Researcher: What surface does the nanobody cover on this target, the ABC-three component system middle component 6 from Pseudomonadota?

The target sequence is: MLPSPGCDPEINVVVLGAKILKKISSEDIEVDWLLEVFSLEVGVSVDHIILCIDWLYMIGAVYIDGERIRAYEIN

The starting nanobody is: QVQLVESGGGLVQAGGSLRLSCAASGIDISFYFMAWYRQDPGKQRALVARIAADGITNYDDSVKGRFTISRDNAKNTVHLQMNSLKPEDTAVYYCNALRVLLKEDYWGQGTQVTVSS

Co-folded model of the target and the binder:
């Protein structure tokens, strides 16, 4: 029986932020869905999702439109 | 309640150094963007430096290479190391803690920095 390696991948804001960005680029996503549902799907706290959203906003990748978060179009 | 308390300001000659400190209570700064702003008399506060929770920093062009922002999440403190100070760095410096989505925007009372020529 092999010991499990340290499967404690650091929650990387950039990696999680990239996942969030891909999700919102393909779908019309409410912020509350990211906080309440997506957080559970990826296994992180709501505070980590908030941190990633704020980071995406600060680098200019997304904007907040009422209850929704949107990525800037590439076109 | 949330408090940000700045310290380390004072009078220094041009070319000198100061280290500002910001002690936070009532929040865990590990979830906030922390920043230093400065304000000249009669002007609005201007960003000097910001540090994200992951350590990424952003500086105003006028201070790049001279100022360094850092955070110590274990002590709940943020610092601004100011080197090669110039008279135009004279201002009141404010510590800021920001969460954009939750609209949390906290400010300290400021600390005076005066650089004599």
């Amino acid at each position: 029986m092999l010991p499990s390696p340290g499967c404690d991948p650091e929650i990387n804001v950039v990696v999680l932020g990239a996942k969030i960005l891909k999700k919102i680029s393909s779908e019309d996503i409410e912020v509350d869905w990211l906080l309440e549902v997506f957080s559970l799907e990826v296994g992180v706290s709501v505070d980590h999702i908030i941190l990633c959203i704020d980071w995406l906003y600060m680098i200019g990748a997304v904007y907040i439109d009422g209850e929704r978060i949107r990525a800037y179009e590439i076109n | 309640q949330v408090q940000l308390v700045e310290s380390g300001g004072g009078l220094v000659q041009a070319g000198g150094s100061l280290r500002l400190s910001c002690a936070a209570s009532g929040i865990d700064i590990s979830f906030y963007f922390m920043a230093w702003y400065r304000q000249d008399p009669g002007k609005q506060r201007a960003l000097v430096a910001r540090i994200a929770a992951d350590g990424i920093t952003n500086y105003d062009d006028s201070v790049k290479g001279r100022f360094t922002i850092s955070r110590d999440n274990a002590k709940n403190t943020v610092h601004l190391q100011m080197n090669s100070l110039k008279p135009e760095d004279t201002a009141v410096y404010y510590c800021n803690a920001l969460r954009v989505l939750l609209k949390e925007d906290y400010w300290g009372q400021g600390t005076q920095v005066t650089v004599s020529s």

Modeller: It covers a mostly helical, largely hydrophobic face, centred on the target's D47 to M58, with V13, V31 and I64 nearby. Numbering runs sequentially along each chain, without an antibody scheme. All structures here are computed, and every change in binding reflects how a structure prediction model rates the interface, with nothing measured.

Researcher: The first round is L101V, in the binder's CDR3. The leucine rests against target V31, I50, I53 and I64, and its backbone hydrogen-bonds to target D54. What happens?

Modeller: The swap is predicted to impair binding, and no reliable pose emerges. Valine is one carbon shorter and may not reach far enough into that hydrophobic patch.

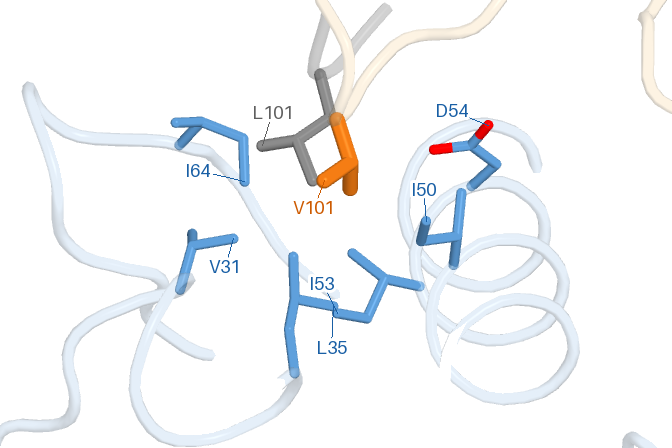
L101V near target V31, I50, I53 and I64, with the old side chain gray, the new one orange and target residues blue. Throughout, dashed lines are the polar contacts of just the one model drawn; some don't hold up in repeat predictions, and the text doesn't count them.

Researcher: What about R99W, also in CDR3? The arginine forms a salt bridge with target D47.

Modeller: The calculation strongly disfavors it and cannot place the binder with confidence. Tryptophan is bulky and uncharged, so losing the charge pair is a likely cause.

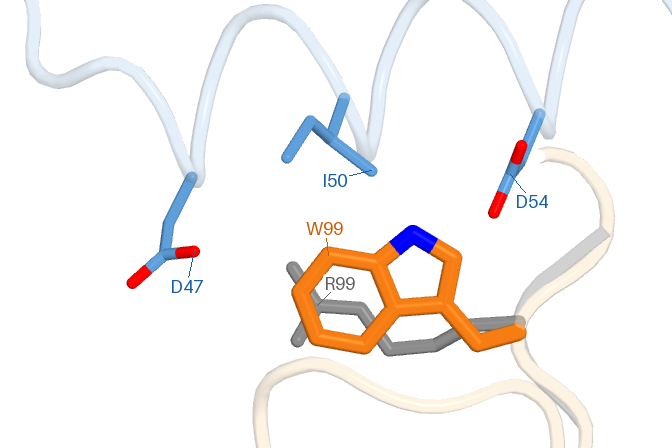
R99W laid onto the earlier pose, near target D47, I50 and D54.

Researcher: Next is R50W+I56F+V100S. In CDR2, R50 touches target M58 and I56 grazes target W55. In CDR3, V100 contacts target D54, Y57 and M58, with a backbone hydrogen bond to that aspartate.

Modeller: This variant is predicted to bind more weakly. W50 meets target V14, W55 and M58, F56 meets target N12, and S100 adds a hydrogen bond to target D54 but loses M58. The pose shifts, costing the R99 salt bridge, F31's contact with target D47 and L101's backbone bond. Those losses probably outweigh the gains.

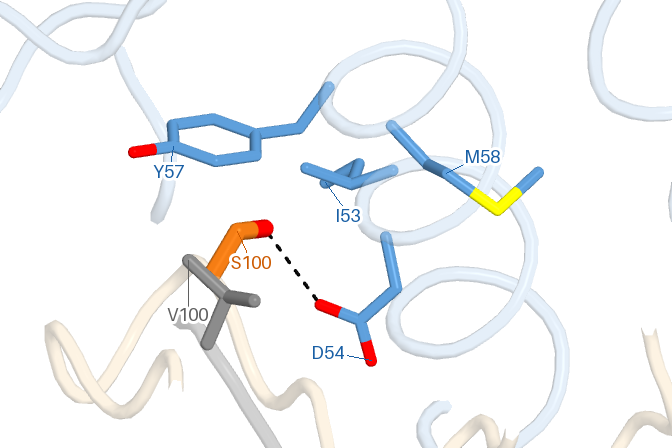
V100S beside target I53, D54, Y57 and M58.

Researcher: How does D54E+N58I fare in CDR2? The binder's own D54 leans on target V13, while N58 has no consistent partner.

Modeller: The pair is predicted to stabilize the complex and becomes the current lead. E54 only brushes target V13 and W55, and I58 stays clear of the target, so the contacts don't explain the gain.

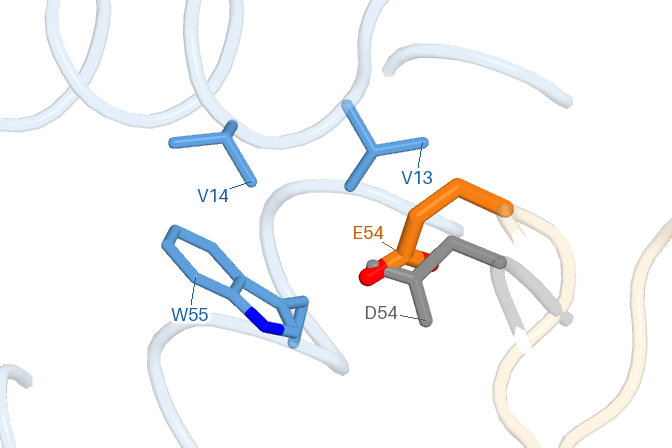
The binder's D54E near target V13, V14 and W55.

Researcher: On that lead, consider D28N+E54D+L102R. Binder D28 makes no regular contact, E54 has those light touches, and L102 in CDR3 lies against target I50.

Modeller: The calculation disfavors the combination. N28 remains unengaged, binder D54 skims target V14 and W55, and R102 still meets target I50. So little changes that the cause is unclear.

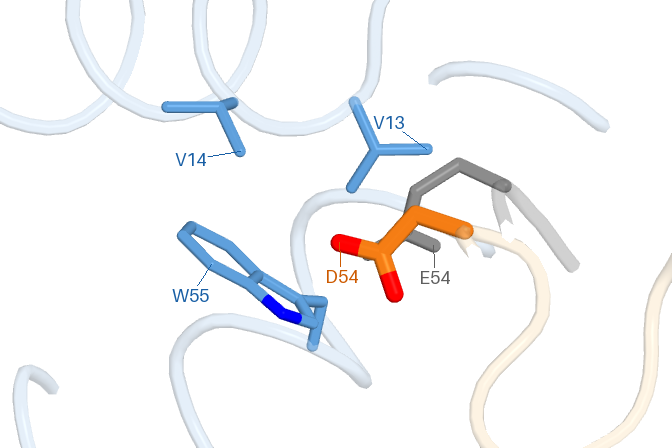
The binder's E54D near target V13, V14 and W55.

Researcher: And A52M+E54D+L102R? A52, in CDR2, has no lasting contact, and the other two again start from light touches and target I50.

Modeller: This is predicted to improve binding, and all three swaps enter the current lead. M52 lightly reaches target W55, M58 and I59. Binder D54 hydrogen-bonds to target W55, A53 also meets that ring, and R102 keeps target I50. Since the other two swaps appeared in the previous round, methionine plausibly helps by filling space near the tryptophan, although D28N is absent too.

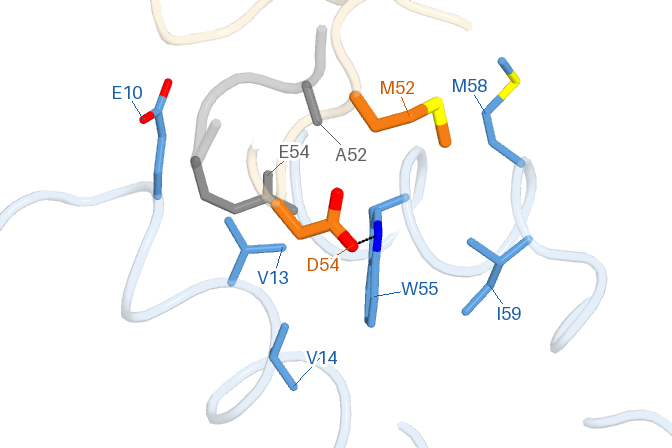
E54D and A52M near target V13, V14, W55, M58 and I59.

Researcher: What does M52L+I58N+R102L do? M52 has that light contact, binder I58 has no steady partner, and R102 sits on target I50.

Modeller: It is predicted to be tolerated, with no real change, so the current lead stays. L52 and N58 make no consistent contact, L102 keeps target I50, and A53 loses target W55. This variant differs from the start only by leucine at 52, which hints that a larger hydrophobic residue helps there, though no contact shows how.

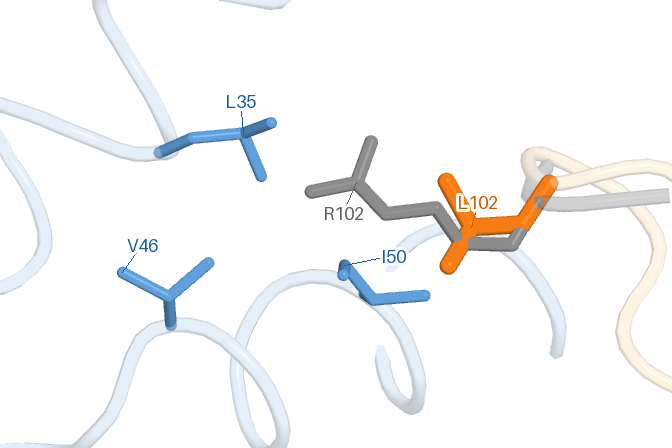
R102L beside target L35, V46 and I50.

Researcher: Take F33L+V100N. F33, in CDR1, covers target D54, W55 and M58, while V100 contacts target D54, Y57 and M58.

Modeller: Together they are predicted to destabilize the complex severely. L33 loses target W55, and N100 keeps the backbone bond and target Y57 but loses M58. Thinner hydrophobic cover over the helix is a likely reason, though the effect can't be divided between the swaps.

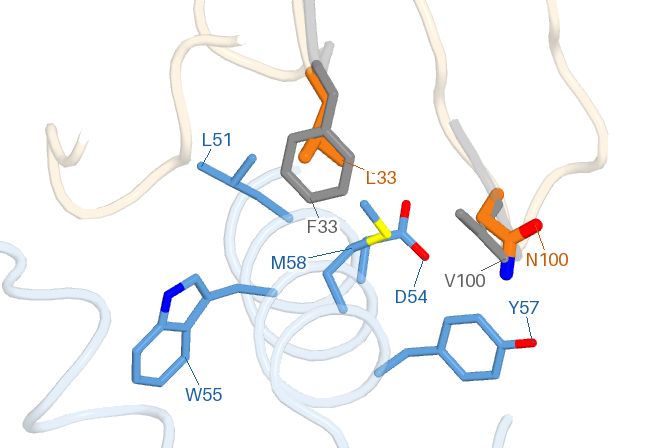
F33L and V100N near target D54, W55, Y57 and M58.

Researcher: What of V100T+R102T? The valine has those same partners, and the arginine touches target I50.

Modeller: Much weaker binding is predicted. T102 still meets target I50, but T100 retains only the backbone bond, and R50 loses target M58. Threonine has valine's shape with a hydroxyl replacing a methyl, so this spot may need a nonpolar surface.

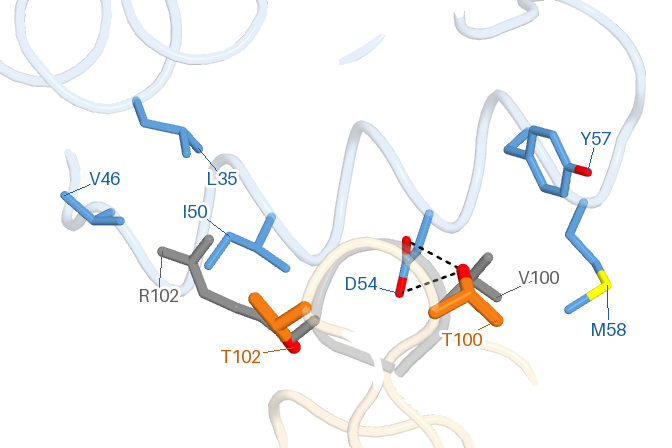
V100T and R102T near target I50, D54, Y57 and M58.

Researcher: Now Y32F+R50L+D54N. Y32, in CDR1, grazes target L51, R50 touches target M58, and binder D54 hydrogen-bonds to target W55.

Modeller: The set is predicted to be highly damaging, and it yields no trustworthy pose. It removes a hydroxyl and two charges at once, so the cause remains open.

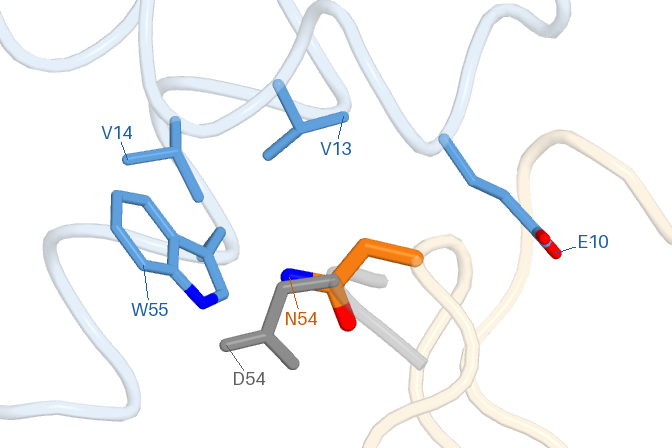
The binder's D54N laid onto the earlier pose, near target E10, V13, V14 and W55.

Researcher: What about D28N alone? This CDR1 aspartate has no regular partner on the target.

Modeller: Predicted binding is essentially unchanged, and the current lead stands. The asparagine is equally unengaged, so the charge here probably matters little.

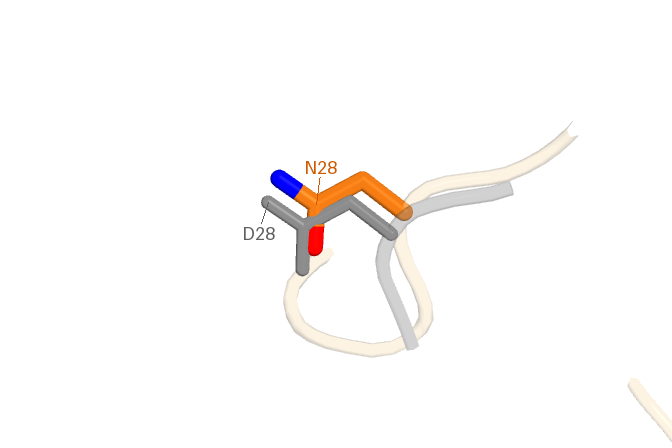
D28N, with no target residue close enough to draw.

Researcher: How about F31V+Y32L+R99A? F31, in CDR1, lies against target D47 and H48, Y32 brushes target L51, and R99 pairs with target D47.

Modeller: The calculation heavily disfavors this variant and finds no dependable pose. Two rings and the salt bridge go together, presumably stripping support from that end of the helix. This fits the R99W result, but doesn't isolate the arginine.

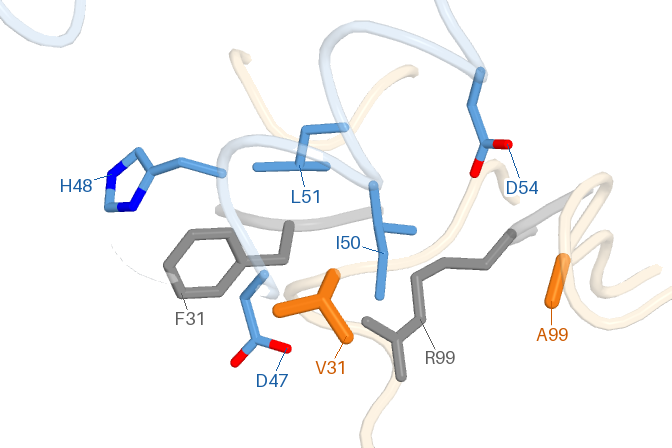
F31V and R99A near target D47, H48, I50 and L51.

Researcher: Next, D54E by itself. The binder's aspartate presses against target W55 and hydrogen-bonds to it.

Modeller: The swap is predicted to be advantageous and joins the current lead. E54 has no steady contact, but M52 and I56 settle onto target W55, and F33 gains target L51, while A53 loses both. The benefit seems indirect, perhaps because hydrophobic neighbours fit better once the aspartate releases the ring.

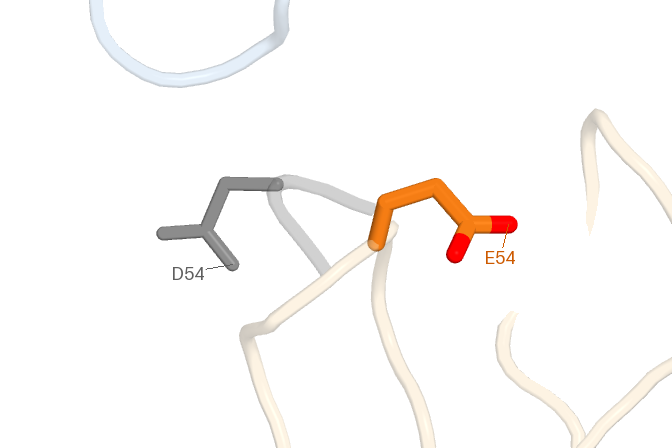
The binder's D54E, with the old binder laid onto the new pose and no target residue close enough to draw.

Researcher: What follows from V100A+L101I+R102K? V100 contacts target D54, Y57 and M58, L101 contacts target V31, I50 and I53, and R102 touches target I50.

Modeller: These are predicted to impair binding greatly. Both backbone bonds to target D54 survive, and K102 keeps target I50. However, A100 loses target M58, I101 trades target V31 for I64 and D54, and I56 leaves target W55. The loop apparently needs well-fitting side chains as well as its backbone bonds.

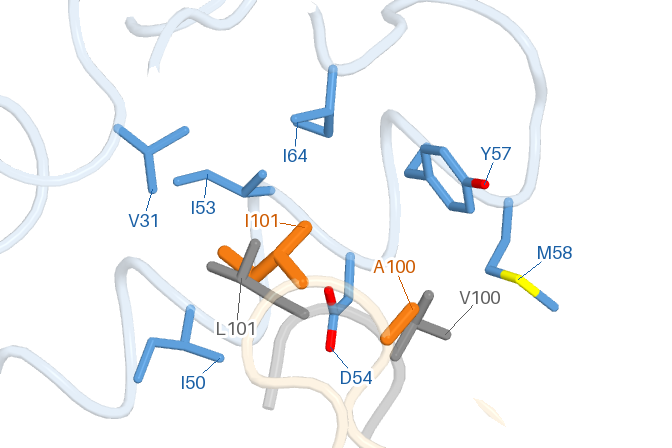
L101I and V100A near target V31, I53, D54, Y57, M58 and I64.

Researcher: And F33V+V100K? F33 now spans target L51, D54, W55 and M58, and V100 shares the aspartate and methionine, along with target Y57.

Modeller: This pair is predicted to bind far more weakly, with no credible pose. Shrinking the ring while putting a long, charged side chain nearby probably spoils the hydrophobic centre.

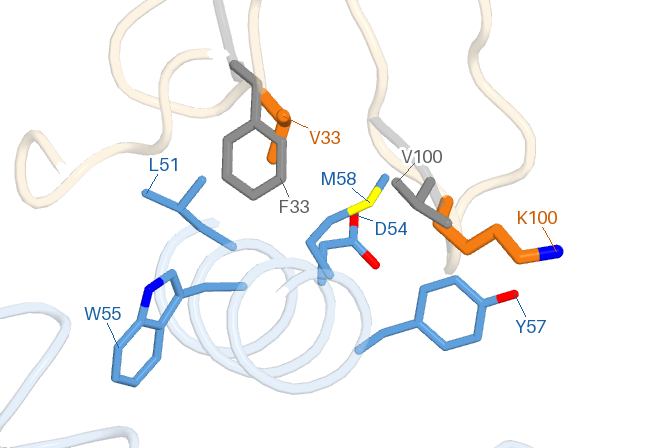
V100K and F33V near target L51, D54, W55, Y57 and M58.

Researcher: Consider M52P+A53G+R102Y. M52 rests on target W55, A53 on target V13 and R102 on target I50.

Modeller: The prediction is a large destabilization of the complex. P52 and Y102 keep those partners, while G53 loses its contact. That seems too little to explain the drop, though proline and glycine together may alter the conformations CDR2 prefers.

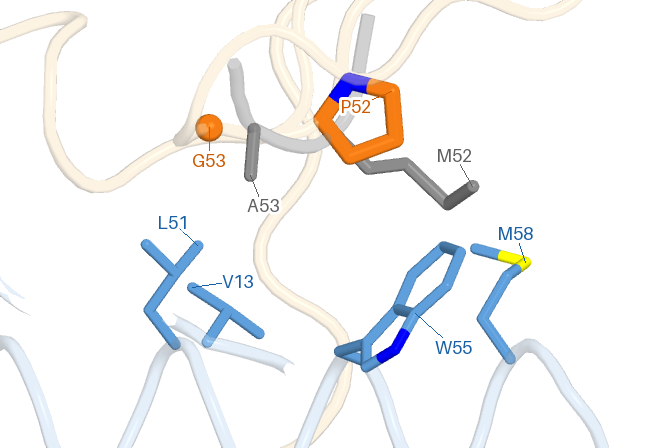
M52P and A53G near target V13, L51, W55 and M58.

Researcher: What about F31Y+V100P? F31 touches target D47 and H48, and V100 has its usual contacts and backbone bond to target D54.

Modeller: They are predicted to be very damaging. The pose shifts, Y31 loses target H48, and A53 loses target V13. P100 loses target M58 and the backbone bond, which proline cannot donate because it lacks an amide hydrogen. That probably contributes, though the tyrosine may too.

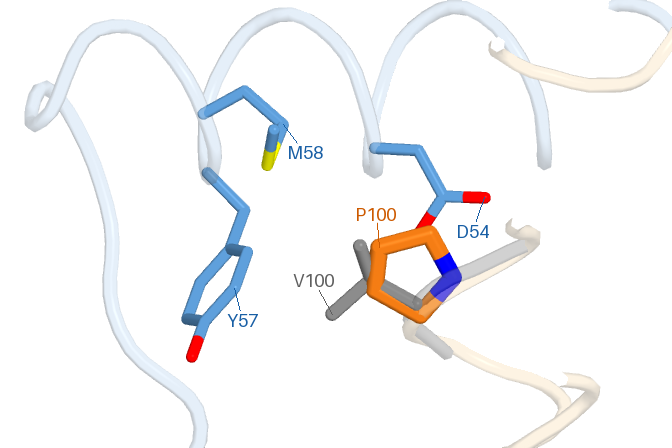
V100P beside target D54, Y57 and M58.

Researcher: How does Y32K+V100L+L101Y fare? Y32 skims target L51, V100 sits by target Y57 and M58, L101 meets target V31, I50 and I53, and both CDR3 residues bond to target D54.

Modeller: The calculation disfavors it by a wide margin, and the binder adopts a different pose. K32 forms salt bridges with target E30 and E67, and the backbones of L100 and Y101 bond to target D32 instead. Y101 still reaches the hydrophobic patch and hydrogen-bonds to target D54. The larger side chains may not fit the original arrangement, and the new bonds apparently don't compensate.

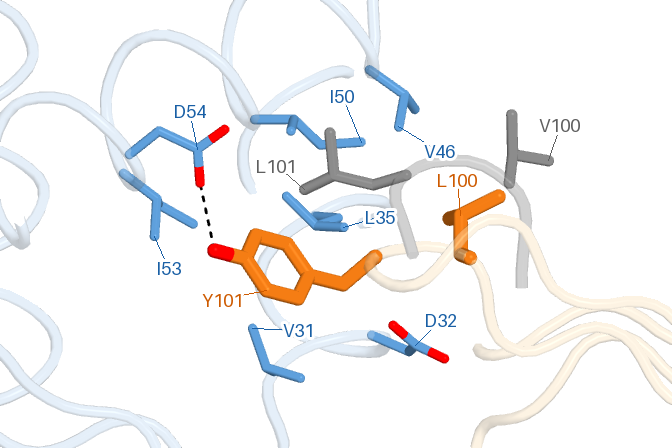
L101Y and V100L near target V31, D32, I50 and D54, with the old binder laid onto the new pose.

Researcher: Which design comes out best overall?

Modeller: It is the one carrying A52M+D54E+N58I+L102R, predicted to bind much more tightly than the start, with a confidently modelled interface.

Its sequence is: QVQLVESGGGLVQAGGSLRLSCAASGIDISFYFMAWYRQDPGKQRALVARIMAEGITIYDDSVKGRFTISRDNAKNTVHLQMNSLKPEDTAVYYCNALRVLRKEDYWGQGTQVTVSS

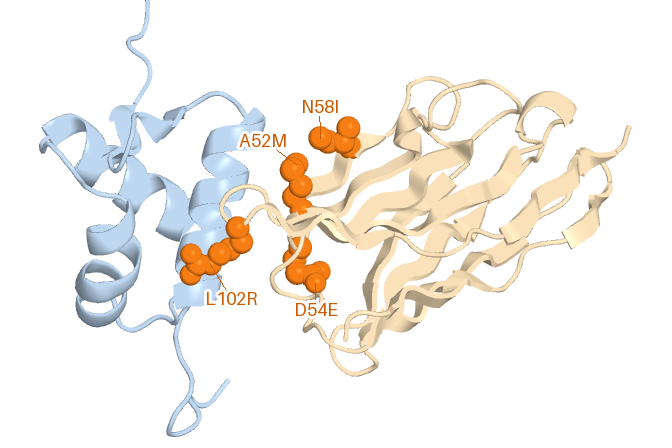
The final complex, with the target pale blue, the binder pale orange and side chains that differ from the start as orange spheres.

Researcher: So what does this target want from a binder?

Modeller: The predictions favor a CDR3 with arginine at 99 to pair with target D47, a compact nonpolar valine at 100 against target Y57 and M58, and leucine at 101 for target V31, I50 and I53. The backbones at 100 and 101 should remain able to hydrogen-bond to target D54. Position 102 accepts leucine or arginine against target I50.

They also favor keeping phenylalanines at binder 31 and 33 over the helix, and R50 on target M58. In CDR2, they favor hydrophobic M52 and I56 around target W55, A53 by target V13, and glutamate at binder 54.

Avoid shortening L101 or replacing R99, each disfavored on its own. Changes to V100, smaller residues at 33, and proline with glycine in CDR2 also look risky, although they appear only in combinations. Extra contacts are not predicted to help when they come with a displaced pose.